The target was a Barstar family protein from Hymenobacter.

Target sequence: MVVVIDARQITDHVSFHTVFAQAFGFPEFYGKNMEAWIDCMSYLDQSTARMTTVHCEAGSAVTLRLDYAADFLERLPMIFQDLIECSAFVNWRRAVNNMPGILILAYHN

Starting nanobody binder, numbered sequentially like the target: QVQLQESGGGLVQAGGSLRLSCAVSGITISNYLMYWYRQAPGKQRELVAIIITAGSTGYADSAKGRFTISRDNTKNTVYLQMDNLKPEDTAVYYCNALSLADNYWGQGTQVTVSS

Backbone model:
């Protein structure tokens, strides 16, 4: 499964969370912080957790394709770094629980 | 051993209030997605409220504006404050703790709202 993010729509922390909430269908109560983002993205293969409306099958992964990634990095290096670190943390949390990683980052310009 | 112990249910007249508690041992609730579910006789279990690890809360449409989920990490306890209760809120209420590795349920507490 591939989810495409047009990084030109990300201009600050608020728009980062809005873009991801729309792309993955985060719940209405989504707190717009990276801890909430980690919670939502950790359960992409578990629809019963009710953290997203976009799901992959158990044992599969979601490829997160970032379009205009070079532009994103240049404009918002700290938000880009947060995305990388928190994506790695999602996969690490799953690994320590003997679960396969769930996020694959792909950069596209 | 993990235990989720619900309490605070009972009989109340319509328009009244109850506060449910879910006392948890064997895990640290701040590391879990914490839910309240309910099940009326002959019906499917339905989500009522959630509090995520970061502390944000969410509610089913039937509960919005009337119910409040909260947690006390020092007491390792989750609460459901239920105000303006209606007969259709009559159900067994269950506490649920979910993480990547774990899915724990309590035994439930009965709430009965008389007209």
């Amino acid at each position: 499964m591939v989810v495409v993010i047009d990084a030109r729509q990300i201009t600050d922390h608020v728009s980062f969370h809005t873009v991801f909430a729309q792309a993955f269908g985060f719940p209405e109560f989504y707190g717009k912080n990276m801890e909430a983002w980690i919670d939502c993205m950790s359960y992409l293969d578990q629809s019963t957790a009710r953290m997203t409306t976009v799901h992959c099958e158990a044992g599969s992964a979601v490829t997160l394709r970032l379009d205009y990634a070079a532009d994103f990095l240049e404009r918002l290096p700290m938000i880009f770094q947060d995305l990388i670190e928190c994506s790695a943390f999602v996969n690490w949390r799953r690994a320590v629980n003997n679960m396969p990683g769930i996020l694959i980052l792909a950069y596209h310009n | 051993q993990v235990q989720l112990q619900e309490s605070g249910g009972g009989l109340v007249q319509a328009g009244g209030s109850l506060r449910l508690s879910c006392a948890v041992s064997g895990i640290t609730i701040s590391n879990y997605l914490m839910y309240w579910y309910r099940q009326a006789p002959g019906k499917q279990r339905e989500l009522v409220a959630i509090i995520i690890t970061a502390g944000s809360t969410g509610y089913a449409d039937s509960a919005k504006g009337r119910f409040t989920i909260s947690r006390d990490n020092t007491k390792n306890t989750v609460y459901l404050q239920m105000d303006n209760l209606k007969p259709e809120d009559t159900a067994v209420y269950y506490c649920n703790a979910l993480s990547l590795a774990d899915n724990y349920w309590g035994q439930g507490t009965q709430v009965t709202v008389s007209s």

All structures and binding outcomes described here were computed, and none was measured.

## Variant 1: L100Y

L100Y, in the binder's CDR3, ranked lower than the starting design. The leucine had rested against the target's S42, Y43, R93, R94, N97 and M99, with a backbone hydrogen bond to Y43. The variant could not be placed reliably on the target, so no new contacts explained the result. The starting sequence remained the working design.

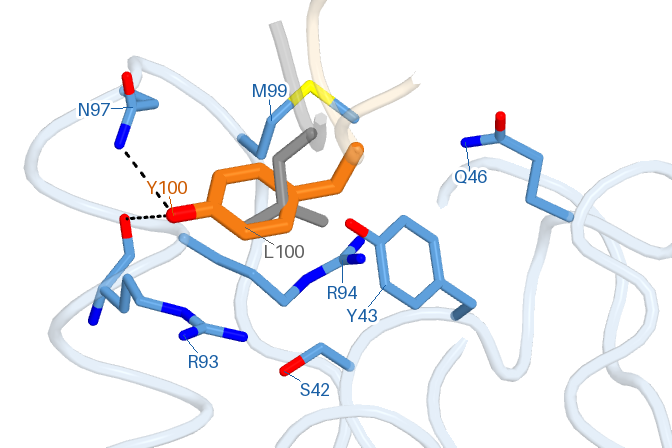
L100Y is shown near target Y43, R94 and N97, with the old side chain gray, the new one orange and target residues blue. Dashes in these pictures mark polar contacts in a single prediction; the discussion ignores those that don't recur across predictions.

## Variant 2: Y35L and T53F

Together, Y35L in CDR1 and T53F in CDR2 were predicted to impair binding. Binder Y35 had hydrogen-bonded to the backbone of target A49, and binder T53 to target D39. Both replacements removed a hydroxyl, a plausible cost, but the binding geometry was uncertain and neither could be singled out.

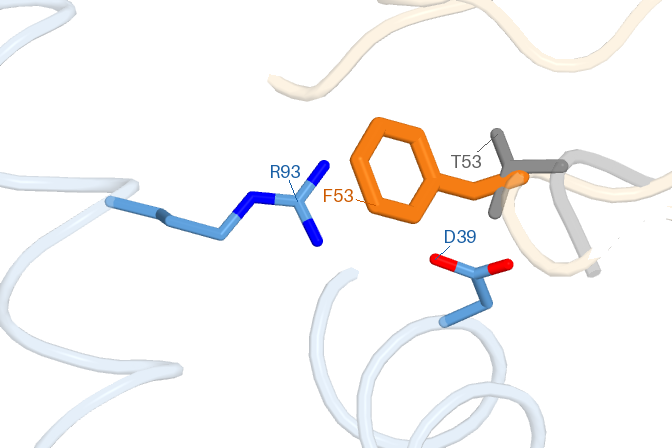
T53F is shown with target D39 and R93.

## Variant 3: G58N and L98F

The modelled interaction got weaker with G58N in CDR2 and L98F in CDR3. The glycine had only grazed target F29, while the leucine lay against target A49. Both replacements added bulk, but without a trustworthy model of the complex, crowding was only a guess.

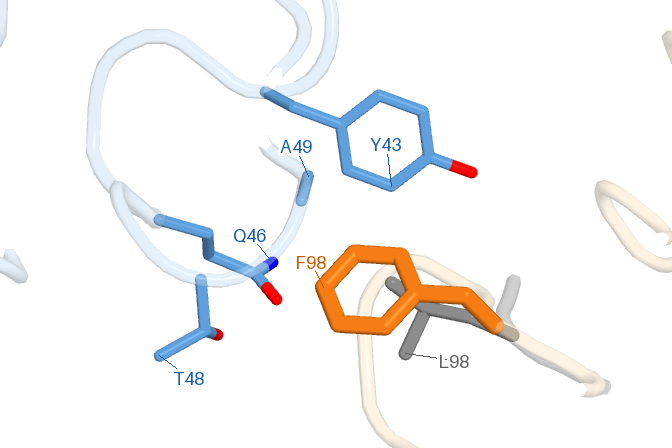
L98F is shown with target Y43, Q46, T48 and A49.

## Variant 4: T53V and L100M

Pairing T53V with L100M had a negative predicted effect. Valine resembles threonine in shape but lacks the hydroxyl that could bond to target D39. Methionine offered a more flexible chain where the leucine had met target Y43 and R94. No dependable arrangement emerged to show which mattered.

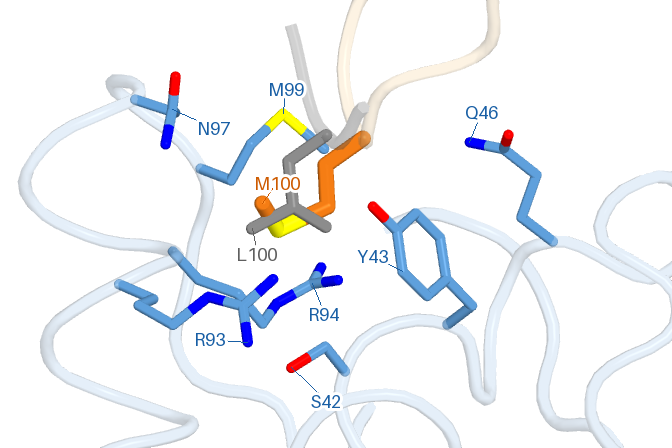
L100M is shown among target S42, Y43, R93, R94, N97 and M99.

## Variant 5: S56T and L98Y

The variant carrying S56T and L98Y ranked lower. The CDR2 serine had sat just within reach of target F29 and G31, and the leucine against target A49. Its placement was unresolved, though a second setback involving a ring at binder position 98 hinted that leucine fitted better there.

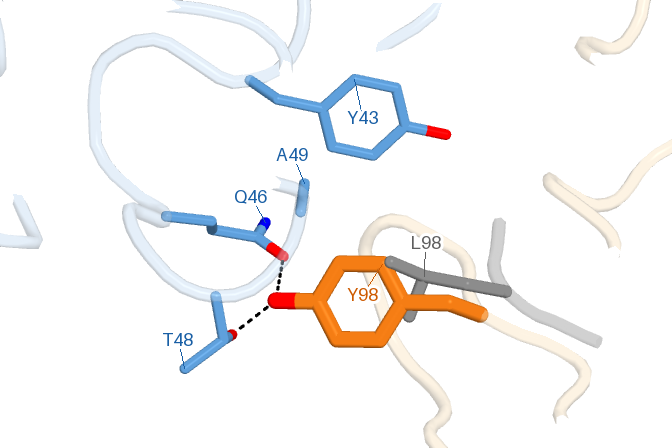
L98Y is shown with target Y43, Q46, T48 and A49.

## Variant 6: I50W and I52R

Making I50W and I52R in CDR2 weakened the modelled interaction. Binder I50 had leaned on target F29, and binder I52 on target A36 and M51. A large ring and a long, charged chain may have been hard to accommodate there, although the model was too uncertain to show it.

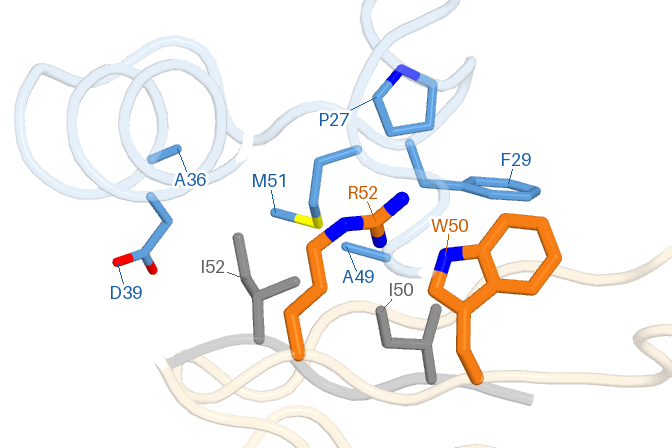
I52R and I50W are shown near target F29, A36, D39 and M51.

## Variant 7: T53Y and G58I

T53Y with G58I was predicted to impair binding, and gave no reliable complex. Tyrosine has a hydroxyl, but carries it much farther out than the threonine that had bonded to target D39. Isoleucine added bulk near target F29. Neither position had been changed alone, so the cause stayed open, and the working design was still the starting sequence.

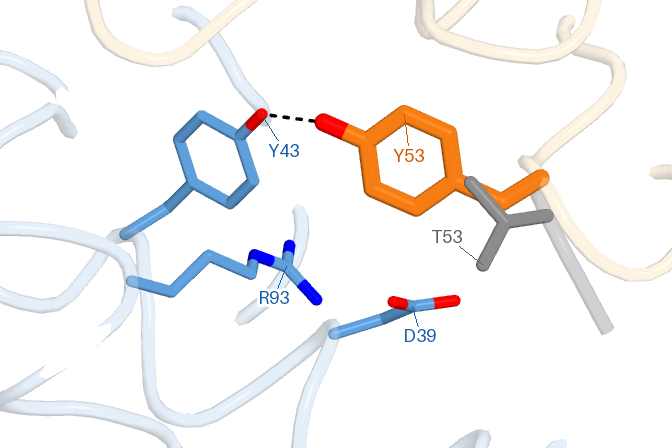
T53Y is shown with target D39, Y43 and R93.

## Variant 8: L33F

The predicted effect of L33F, in CDR1, was positive. Phenylalanine kept the leucine's contacts with target Y43 and M51 and also reached D39, suggesting that a broad ring covered this patch better.

The surrounding interface shifted too. Binder Y37, in the framework, came against target R50, while binder I52 left target A36 and M51, and binder T53 lost its backbone hydrogen bond to target D39. This variant became the working design.

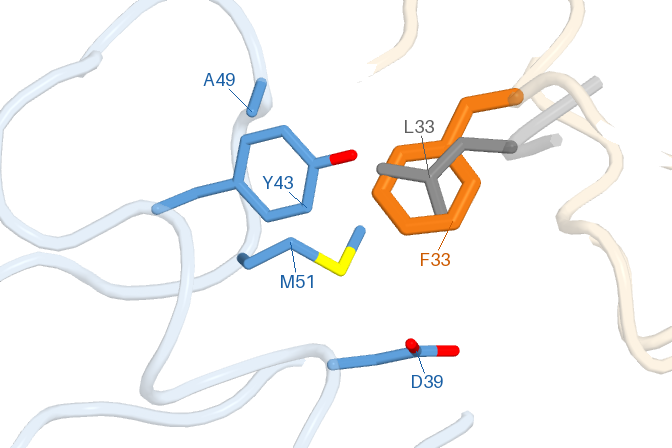
L33F is shown with target D39, Y43, A49 and M51.

## Variant 9: S99P

S99P, in CDR3, ranked far below the working design. The serine had only brushed target Y43 and Q46, so lost contacts hardly explained the drop, and the variant had no convincing placement. Proline restricts the backbone and removes its amide hydrogen, which may have disturbed the loop holding binder L98 and L100.

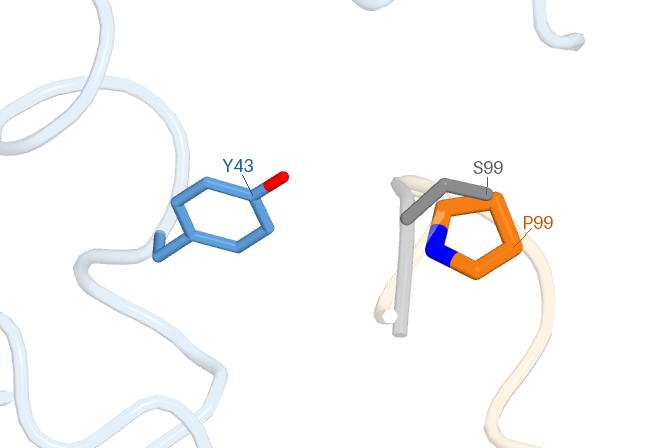
S99P is shown with target Y43.

## Variant 10: F33V

With F33V, the modelled interaction got much weaker, and the binder's position became uncertain. The ring had spanned target D39, Y43 and M51. Valine is also hydrophobic, but is shorter than either phenylalanine or leucine and probably could not reach across that surface.

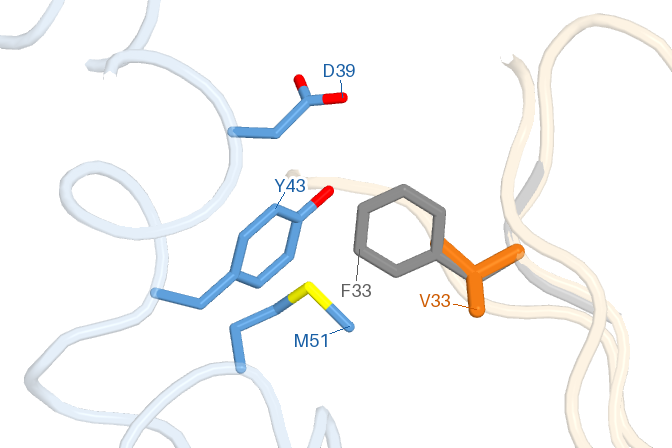
F33V is shown with target D39, Y43 and M51, with the variant laid onto the earlier design's pose.

## Variant 11: Y35R

Y35R was predicted to impair binding severely. The tyrosine had both pressed against target A49 and hydrogen-bonded to its backbone. No reliable complex was obtained, but a rigid ring holding a hydroxyl in place probably suited that spot better than a flexible, charged chain. Here the tyrosine was replaced alone, giving direct evidence of its modelled importance.

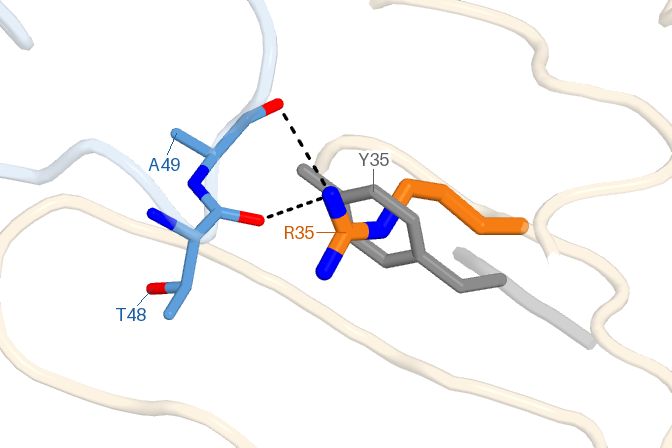
Y35R is shown with target T48 and A49.

## Variant 12: L100T

The predicted effect of L100T was strongly negative. In the working design, the leucine contacted target S42, Y43, R93, R94 and M99, and its backbone bonded to Y43. Threonine, shorter and more polar, may have left much of that surface uncovered, though its placement was too doubtful to confirm this.

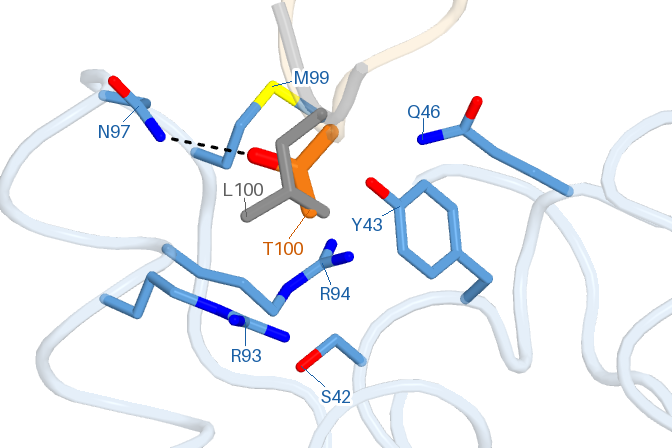
L100T is shown among target S42, Y43, R93, R94 and M99.

## Variant 13: I52T and T57I

I52T and T57I, both in CDR2, made the modelled interaction much stronger. The isoleucine at 52 had by now been resting on target F29. Threonine instead lay against target M51 and hydrogen-bonded to D39, a good match for a side chain with both a methyl and a hydroxyl. Binder A54 also gained contact with target E35 and a backbone hydrogen bond to D39.

Binder position 57 only skimmed target F29 before and after. The contacts thus pointed to I52T, although it was not tested alone. Both replacements entered the working design.

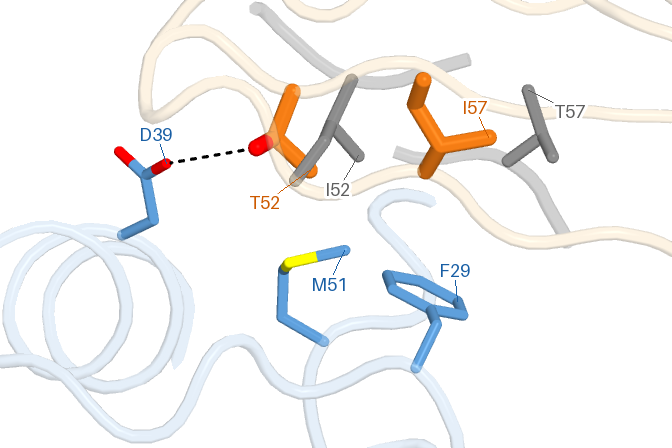
I52T and T57I are shown with target F29, D39 and M51.

## Variant 14: S56M and L100Y

Combining S56M with L100Y was predicted to improve binding. The serine had contacted only target F29, whereas the long, flexible methionine extended across F29, Y30, G31 and A36. Tyrosine at 100 traded contact with target R93 for N97, keeping S42, Y43, R94 and M99 and the backbone bonds to Y43 and Q46. Binder A54 also settled against target D39.

L100Y alone had ranked lower in the starting design. Either the altered surroundings now accommodated it, or the methionine outweighed its cost. Both were carried forward.

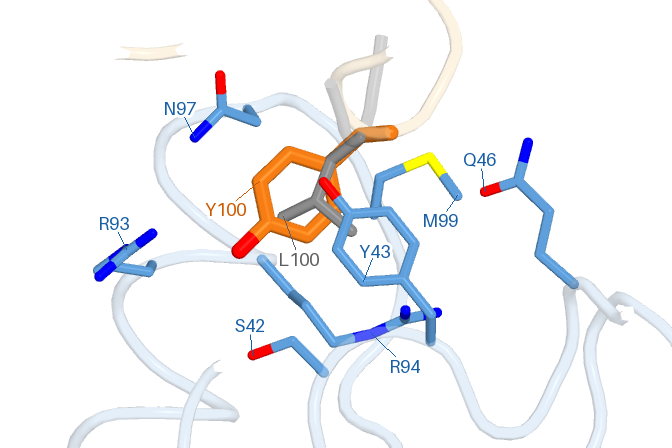
L100Y is shown among target S42, Y43, Q46, R94, N97 and M99.

## Variant 15: A54S and S99L

A54S together with S99L ranked higher again. Serine kept the alanine's contact with target E35 and its backbone bond to D39, and exchanged packing against D39 for a side-chain hydrogen bond. A small hydroxyl donor is a natural partner for a carboxylate.

Leucine at 99 lay only at the fringe of target Y43 and N97, but neighboring binder L98 gained contact with Y43. Either replacement could have contributed, and the working design took both.

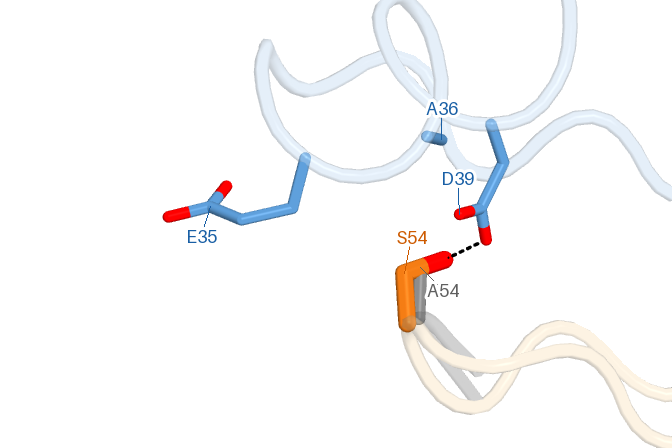
A54S is shown with target E35, A36 and D39.

## Variant 16: F33L and G58R

F33L with G58R greatly weakened the modelled interaction. Leucine retained target Y43 and M51 but lost D39, and binder Y37 parted from target R50, reversing gains seen with L33F. The arginine sat at the edge of target R50, where like charges were unlikely to help.

Binder I50 moved from target F29 to R50, and binder M56 lost target G31. A regained hydrogen bond from binder T53 to target D39 did not compensate. The pair was dropped, with each replacement's share unknown.

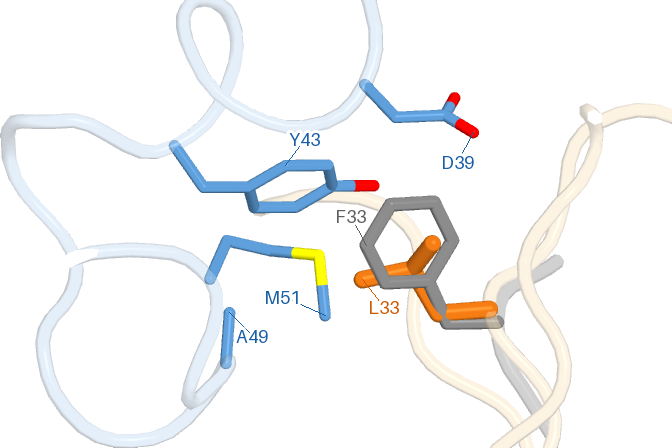
F33L is shown with target D39, Y43, A49 and M51.

## Variant 17: F33Y and S54R

The variant with F33Y and S54R ranked far lower. Tyrosine kept the ring's contacts and added hydrogen bonds to the side chain and backbone of target D39. Arginine formed a salt bridge with target E35 and reached I38, D39 and F89, but gave up the serine's side-chain bond to D39 and approached the positively charged target R93.

Binder I50 and M56 gained target M51, and binder T52 pressed against D39, while binder M56 lost target G31 and binder Y100 lost target S42. Charge repulsion or the cost of burying polar groups may have outweighed the additions. Neither replacement was kept.

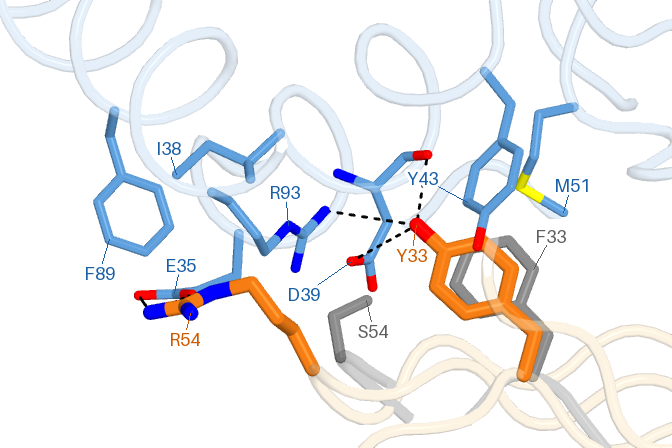
F33Y and S54R are shown near target E35, D39, Y43, M51 and R93.

## Variant 18: M56V and I57K

M56V and I57K had a large negative predicted effect. Valine still met target F29 but fell short of Y30, G31 and A36. Lysine, like the isoleucine before it, stayed at the margin of F29, and binder T53 regained a hydrogen bond to target D39. Losing the methionine's reach was the likelier cause, though the lysine could not be excluded.

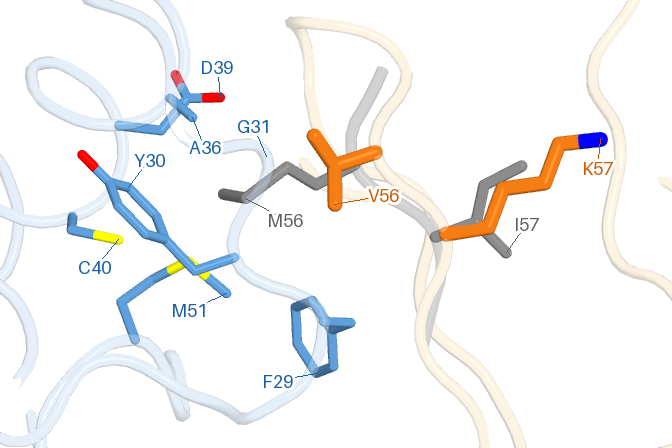
M56V and I57K are shown near target F29, Y30, G31 and A36.

## The final design

Variant 15 was the best overall. It carried L33F, I52T, A54S, S56M, T57I, S99L and L100Y, ranked far above the start, and had a confidently predicted interface.

Final sequence: QVQLQESGGGLVQAGGSLRLSCAVSGITISNYFMYWYRQAPGKQRELVAIITTSGMIGYADSAKGRFTISRDNTKNTVYLQMDNLKPEDTAVYYCNALLYADNYWGQGTQVTVSS

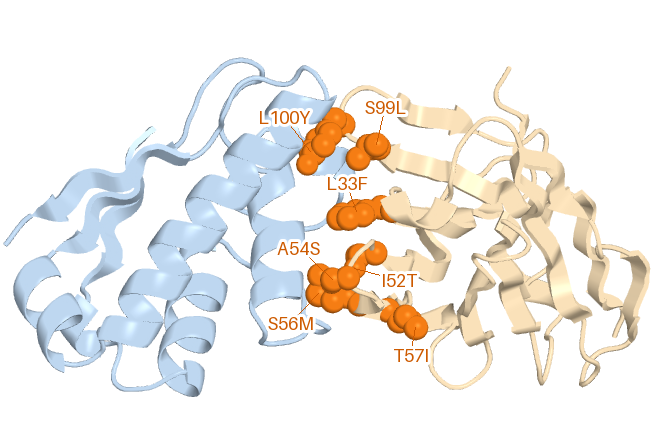
The whole final complex is shown with the target pale blue, the binder pale orange and side chains that differ from the start as orange spheres.

## What the target favored

The predictions favored phenylalanine at binder position 33, spanning target D39, Y43 and M51, and tyrosine at 35, bonding to the backbone of target A49. They also favored designs with small hydroxyl side chains at 52 and 54 facing target D39, and a long hydrophobic chain at 56 covering target F29 through G31, although these arrived in paired replacements.

In CDR3, the preferred design had leucine at 98 against target Y43 and A49, and a sizeable side chain at 100, where tyrosine's merit over leucine remained unsettled. Binder Y37 and L47 against target R50, binder I50 against target F29, and a salt bridge from binder K64 to target E28 completed the interface.

The predictions argued against shrinking binder positions 33 or 100, arginine at 35 and proline at 99. Evidence from pairs also discouraged shortening 56, rings at 98, replacing T53 and adding positive charge to CDR2, especially near target R50 or R93. Extra hydrogen bonds or a new salt bridge did not by themselves ensure stronger predicted binding.